How does a binder grip a surface where greasy side chains lie among charges and backbone groups that need polar partners? That is the problem posed by this site on a DbpA RNA binding domain-containing protein from Eubacteriales.

The target sequence, possibly a single domain of the protein: MHSEVTRIYLNAGKKKKIRIIDIVGTFSNIKGINNEDIGVIEVHDLYSYVDVLNYKGEKFLKDYNQINIKKKLVKVRRDNKI

The starting design, a helical minibinder of 83 residues: MEEDEEEREEIELVIEIFANKFKKRAERGDEELLIKLAKTLASLIKETFGKDGEKFFDYLIKKGYFKNNPPLFVEAIKEALKQ

Backbone model:
Amino acid sequence: MHSEVTRIYLNAGKKKKIRIIDIVGTFSNIKGINNEDIGVIEVHDLYSYVDVLNYKGEKFLKDYNQINIKKKLVKVRRDNKI
Amino acid sequence: MEEDEEEREEIELVIEIFANKFKKRAERGDEELLIKLAKTLASLIKETFGKDGEKFFDYLIKKGYFKNNPPLFVEAIKEALKQ
């Protein structure tokens, strides 16, 4: 069963100077994802969470295990924590 | 001020998109999600305006950007901006 919302884990956060606007800009430029598909963003010291809405997160995770944010290579995965 | 017109336009677009998403989410009554989205928007405002974030948000409210949003959402943004 596919959830409308998929929470994405990013292994980068404040210590790598990742800002919310950087995450928005990066995800909105991914094929198939628009600004309207981006939800909750949490930026922590060493990691971040991004919600991808409208059933688009599963395809993203199928196609990517890393992305560039501010020219930094960032690992991405489904958040498998509660 | 007007020198960063591209960045300002980007931020205003994000604000409009987040406000519109919250209208669509209000029907579901999910308070936890609304608070988290409010914190996301507050953090974006702080990133952009720093200590002027509360003033900027008051301006947005007066302009009517949030008139169709749940009061809980607006208050959560205000509270997050105070911190």

Every structure here is modelled, and every verdict on binding is a prediction rather than a measurement. Each trial alters the incumbent, the best design so far. Residues belong to the binder unless identified as the target's.

Problem: R25, in helix 1, forms a salt bridge with target E4. Would swapping the incumbent for the R25Y variant improve binding?

Solution: No, it is predicted to be a lateral change, and R25 stays. The tyrosine gives up the salt bridge and rests against target L53, so new packing may offset the lost charge pair.

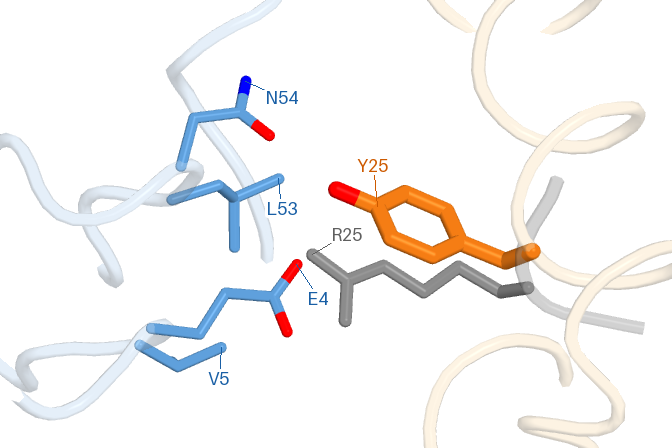
R25Y beside target E4 and L53, with the old side chain gray, the new one orange and target residues blue. The close-ups each come from a single predicted structure, whose polar contacts are dashed; the text follows the consensus of the predictions, so the two can differ.

Problem: E7 grazes target R19, while E47, in helix 2, lies against target R19 and I20 and hydrogen-bonds to the backbone of target I20 and I21. Does E7Q+E47D weaken the interaction?

Solution: Yes, the modelled interaction weakens, and the pair is dropped. Q7 has no lasting contact, and D47 only brushes target I20. Aspartate may be too short to reach the backbone, though E7Q could share the blame.

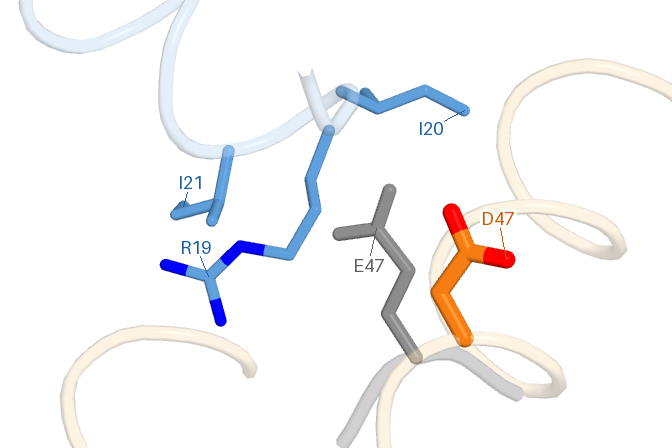
E47D with target R19, I20 and I21.

Problem: E47L puts leucine in place of that backbone-binding glutamate. What is the call: keep, cut or indifferent?

Solution: Cut; predicted binding worsens greatly, and the binder cannot be placed reliably. A leucine side chain accepts no hydrogen bonds, so an anchor is probably lost.

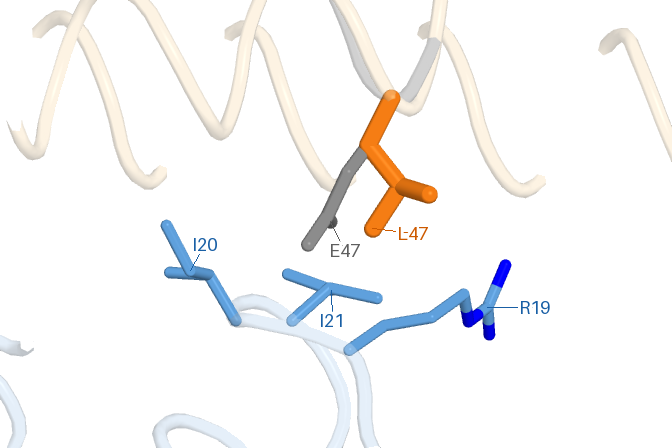
E47L laid onto the earlier design's pose, near target R19, I20 and I21.

Problem: L44, in helix 2, nestles against target I20 and I21. Can L44Y be regarded as beneficial for engaging the target?

Solution: No, it is predicted to be highly detrimental, and leucine stays. No trustworthy arrangement of the complex emerges. Tyrosine may be too bulky or polar for the space beside these isoleucines.

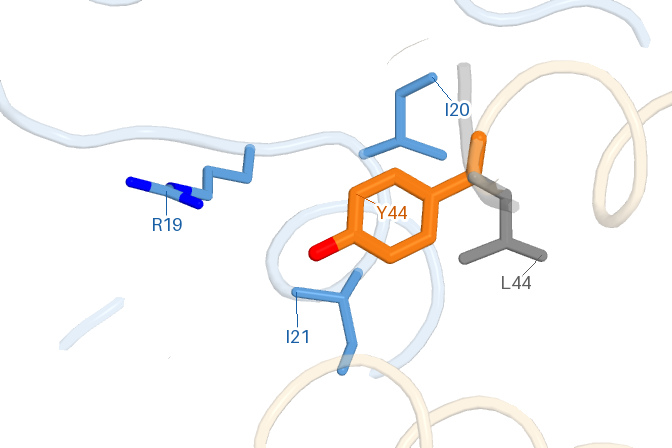
L44Y with target R19, I20 and I21.

Problem: S43, in helix 2, makes glancing contact with target I20. Is the S43N variant a weaker or stronger partner?

Solution: Stronger, the prediction suggests, and S43N enters the incumbent. Asparagine touches target I20 just as lightly, so the contacts do not explain the gain.

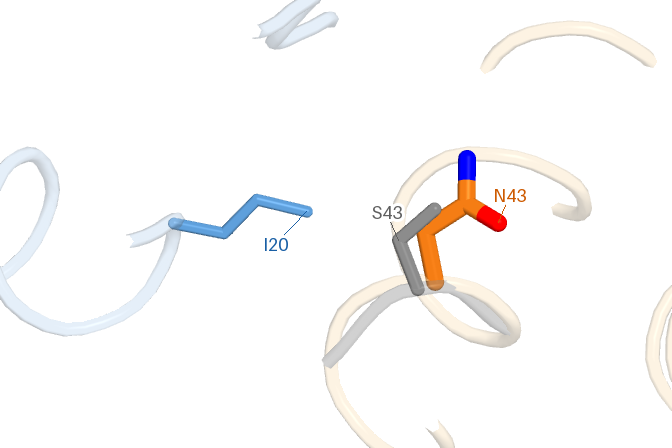
S43N beside target I20.

Problem: In helix 1, D4 has no regular partner, and F18 skims target I38 and G39. Which direction does binding move with D4S+F18L?

Solution: Sharply downward in the model, so neither is kept. The variant has no dependable docked position. The aromatic ring may support the interface or the binder's own fold, but its loss is not tested alone.

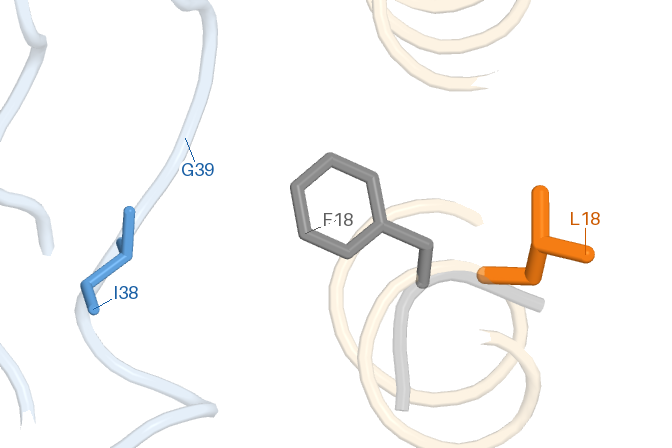
F18L laid onto the earlier design's pose, near target I38 and G39.

Problem: I11, in helix 1, brushes target I21, and L33, in helix 2, brushes target V40. Would adopting I11V+L33M improve the design?

Solution: Yes, it is a predicted improvement, and both carry forward. V11 still grazes target I21, while M33 lightly touches target V5, V40, D51 and L53. Flexible methionine may fit this surface better, although either substitution could be responsible.

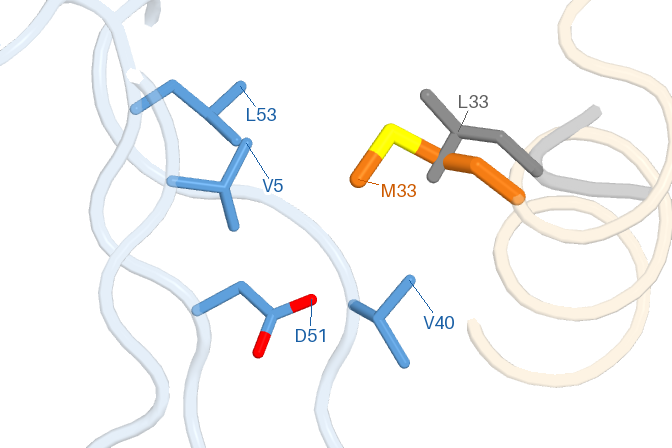
L33M among target V5, V40, D51 and L53.

Problem: L44 covers target I20 and I21, whose backbone E47 binds. Does L44A+E47Q weaken the interaction?

Solution: Yes, the computed interaction is far weaker, and the incumbent stands. A44 reaches only target I20, and Q47 keeps only the hydrogen bond to that residue. Loosening both holds on target I21 seems to outweigh gains elsewhere, including a salt bridge from E10 to target R19.

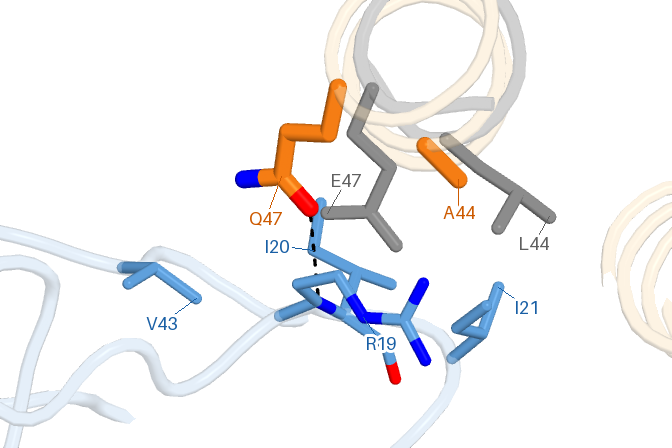
L44A+E47Q with target R19, I20 and I21.

Problem: K21, in helix 1, hydrogen-bonds to the backbone of target N35 and I38 and leans on target E36 and L53. L72, in helix 4, has no steady target contact. Is K21N+L72K one to keep, one to cut, or indifferent?

Solution: Keep; predicted binding improves, and both join the incumbent. N21 bonds to the backbone of target E36 and I38, while K72 remains unengaged. V14, F18 and R25 gain packing against target I21, V24 and L53, respectively. The shorter asparagine may let helix 1 settle better, though an indirect effect of K72 is possible.

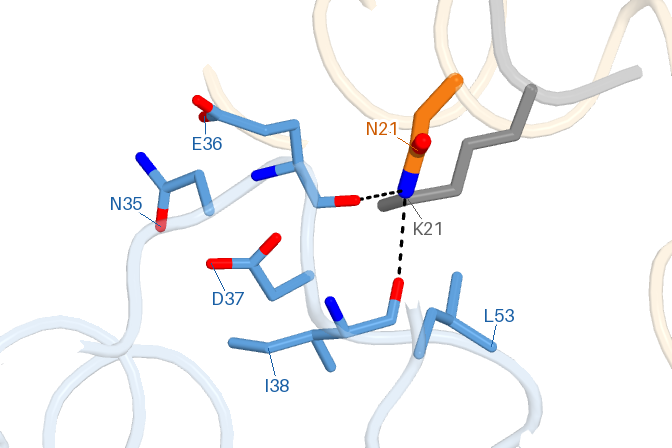
K21N with target N35, E36, I38 and L53.

Problem: L44 still sits against target I20 and I21. Can L44Y be considered beneficial in this updated incumbent?

Solution: No, it is computed to be very detrimental and is rejected. Y44 meets both isoleucines, but E7 loses a salt bridge with target R19, and V11 and F18 lose packing on target I21 and I38. The larger ring plausibly wedges helix 1 away.

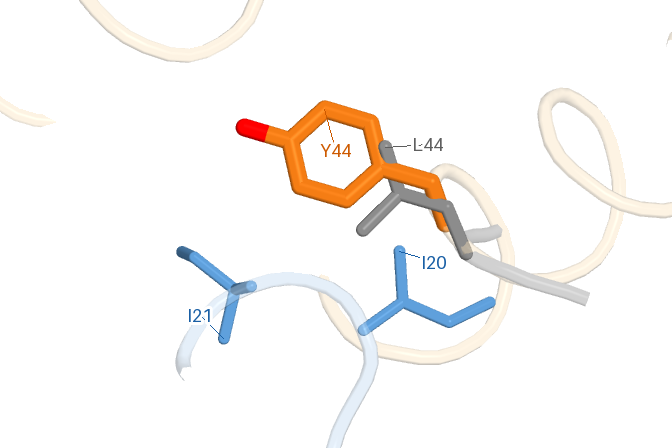
L44Y beside target I20 and I21.

Problem: In helix 2, M33 grazes target V40, and K36 rests on that valine, close to the like charge of target R7. Does M33R+K36Q make a weaker or stronger partner?

Solution: Much weaker, by prediction, so both are discarded. R33 meets target V5 and Q36 retains target V40, but E10 and V11 lose target I21, and F22 loses target G39. A shifted fit may cost more than removing the repulsion saves.

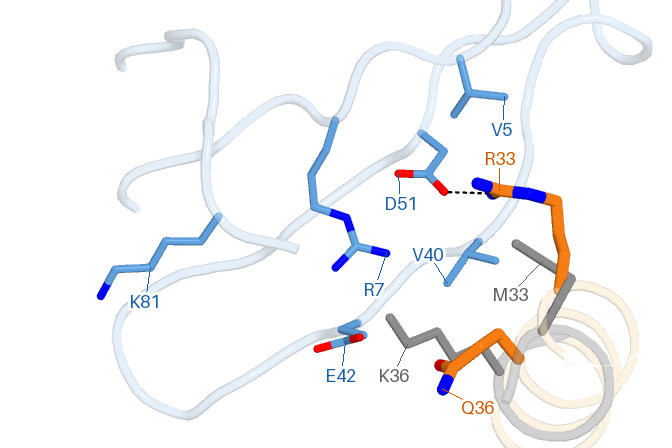
M33R+K36Q with target V5, R7 and V40.

Problem: E10, in helix 1, lies against target I21, and N43 skims target I20. Which way does binding move with E10A+N43R?

Solution: Steeply downward in the prediction, leaving the incumbent unchanged. A10 hardly reaches target I21, and R43 only brushes target I20, I41 and E42. R28 gains a salt bridge with target E4, but N21 loses its bond to the backbone of target E36. That loss and the thinner packing may both count.

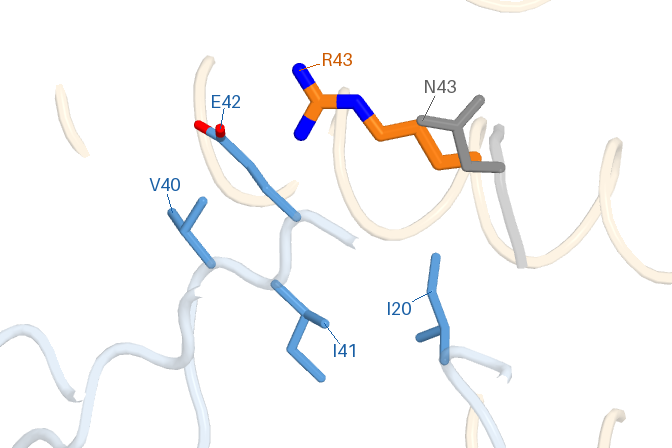
N43R near target I20, I41 and E42.

Problem: K36 contacts target V40 near target R7, and L44 contacts target I20 and I21. Would trading the incumbent for K36A+L44A improve binding?

Solution: No, it is a predicted setback and is not retained. A36 keeps target V40 without the repulsion, but A44 loses target I21. Backbone hydrogen bonds from N21 to target E36 and from E47 to target I21 also vanish. Leucine may help seat the neighbouring glutamate.

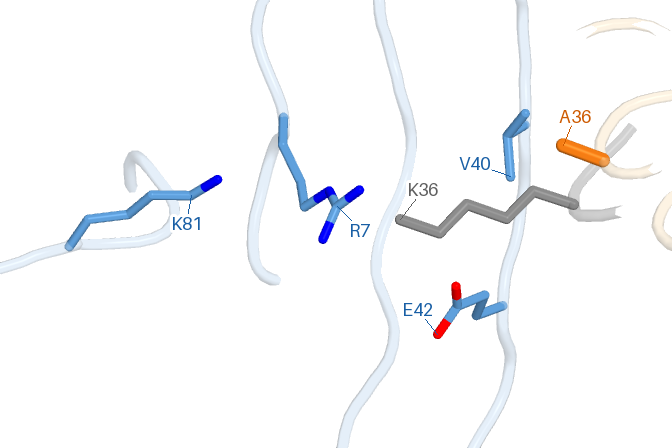
K36A with target R7, V40 and E42.

Problem: E10 leans on target I21, while K36 sits on target V40 beside target R7. Does E10Y+K36R weaken the interaction?

Solution: No, the modelled interaction tightens, and this becomes the incumbent. Y10 maintains packing with target I21. R36 keeps lysine's neighbours, including the like charge, and adds salt bridges with target E42 and D51. Arginine's broad charged tip probably suits these two acids, though tyrosine may also contribute.

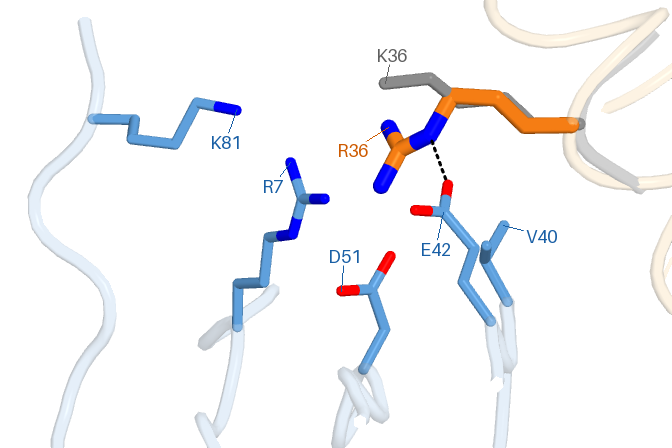
K36R among target R7, V40, E42 and D51.

Problem: R25 pairs with target E4 and touches target L53, while E47 binds the backbone of target I20 and I21. What is the call on R25E+E47R: keep, cut or indifferent?

Solution: Cut; expected binding worsens greatly, and no credible binding geometry is found. The reversals would set like charges beside target E4 and R19 and remove a hydrogen-bond acceptor, so either could be damaging.

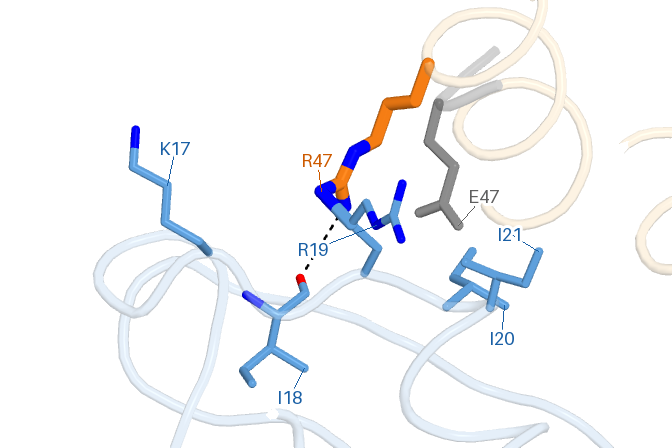
E47R laid onto the earlier design's pose, near target R19, I20 and I21.

Problem: Y10 and L44 both press on target I21, and L44 also meets target I20. Can Y10L+L44A be regarded as beneficial?

Solution: No, it is predicted to be strongly detrimental and is set aside. L10 merely grazes target I21, and A44 holds only target I20. N21 and E47 lose their bonds to the backbone of target E36 and I21, respectively. The smaller side chains likely leave the isoleucine patch poorly covered.

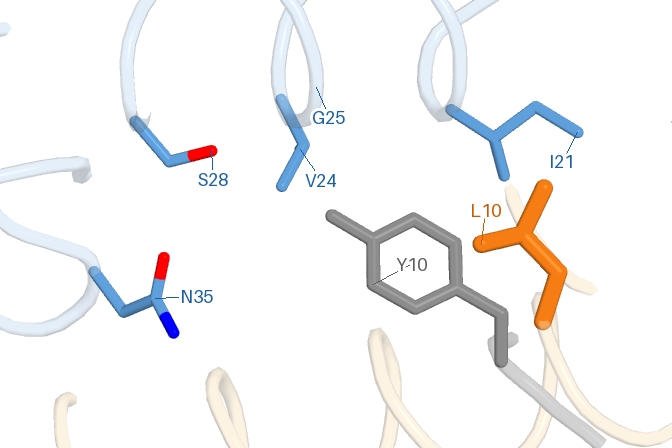
Y10L with target I21, V24 and G25.

Problem: E7 forms a salt bridge with target R19, whereas T48, in helix 2, has no consistent target contact. Is the E7D+T48V variant a weaker or stronger partner?

Solution: Weaker, it appears from the model, so the incumbent remains. Neither new residue engages the target steadily. Aspartate is probably too short for the salt bridge, although V48 could act indirectly.

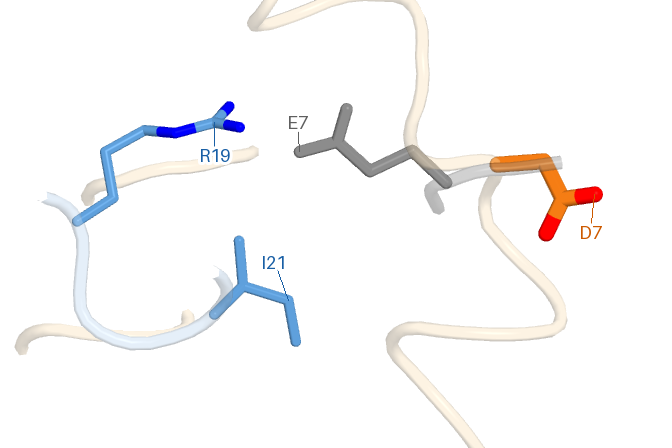
E7D near target R19 and I21.

Problem: K39, in helix 2, lacks a regular target partner, while L44 spans target I20 and I21. In which direction does K39E+L44A move binding?

Solution: Far downward, as computed, and neither is adopted. E39 stays unengaged, A44 and E47 lose their holds on target I21, and F18 and F22 lose target I38 and G39. New hydrogen bonds from Y10 to the target backbone and a salt bridge from K24 to target E36 apparently cannot compensate.

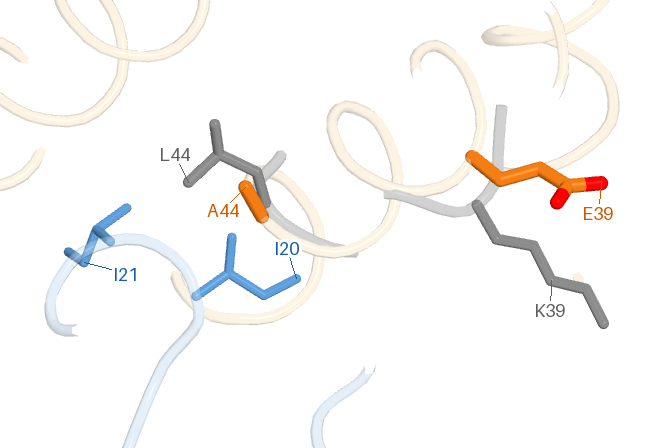
K39E+L44A with target I20 and I21.

The best design overall carries E10Y+I11V+K21N+L33M+K36R+S43N+L72K and is predicted to bind far better than the start, with a confidently modelled interface.

Its sequence: MEEDEEEREYVELVIEIFANNFKKRAERGDEEMLIRLAKTLANLIKETFGKDGEKFFDYLIKKGYFKNNPPKFVEAIKEALKQ

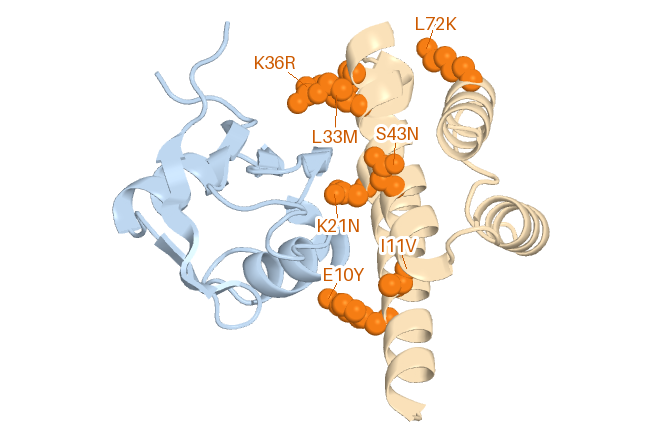
The whole final complex, with the target pale blue, the binder pale orange and side chains that differ from the start as orange spheres.

What does this target want from a binder? The predictions favor close hydrophobic cover of target I20, I21 and V24, supplied by L44 together with Y10, V11, V14 and F18. Leucine appears to be the size that position 44 needs: tyrosine fares badly, as does every variant with alanine there, although alanine is never tested alone. Next to it they favor glutamate at 47, which has the reach to bind the backbone at the start of a target helix.

Around this patch, the favored design hydrogen-bonds to the target backbone through N21 and T40, and sets F22 and L37 against target G39 and V40. Long charged side chains complete the interface: E7 pairs with target R19, and R36 with target E42 and D51, though the evidence for both comes from paired substitutions. R25 pairs with target E4 but can yield to tyrosine with little predicted change. The predictions argue against shortening the glutamates at 7 and 47, making 47 hydrophobic or positive, trimming the aromatic rings at 10 and 18, and accepting new polar contacts at the expense of packing around target I21.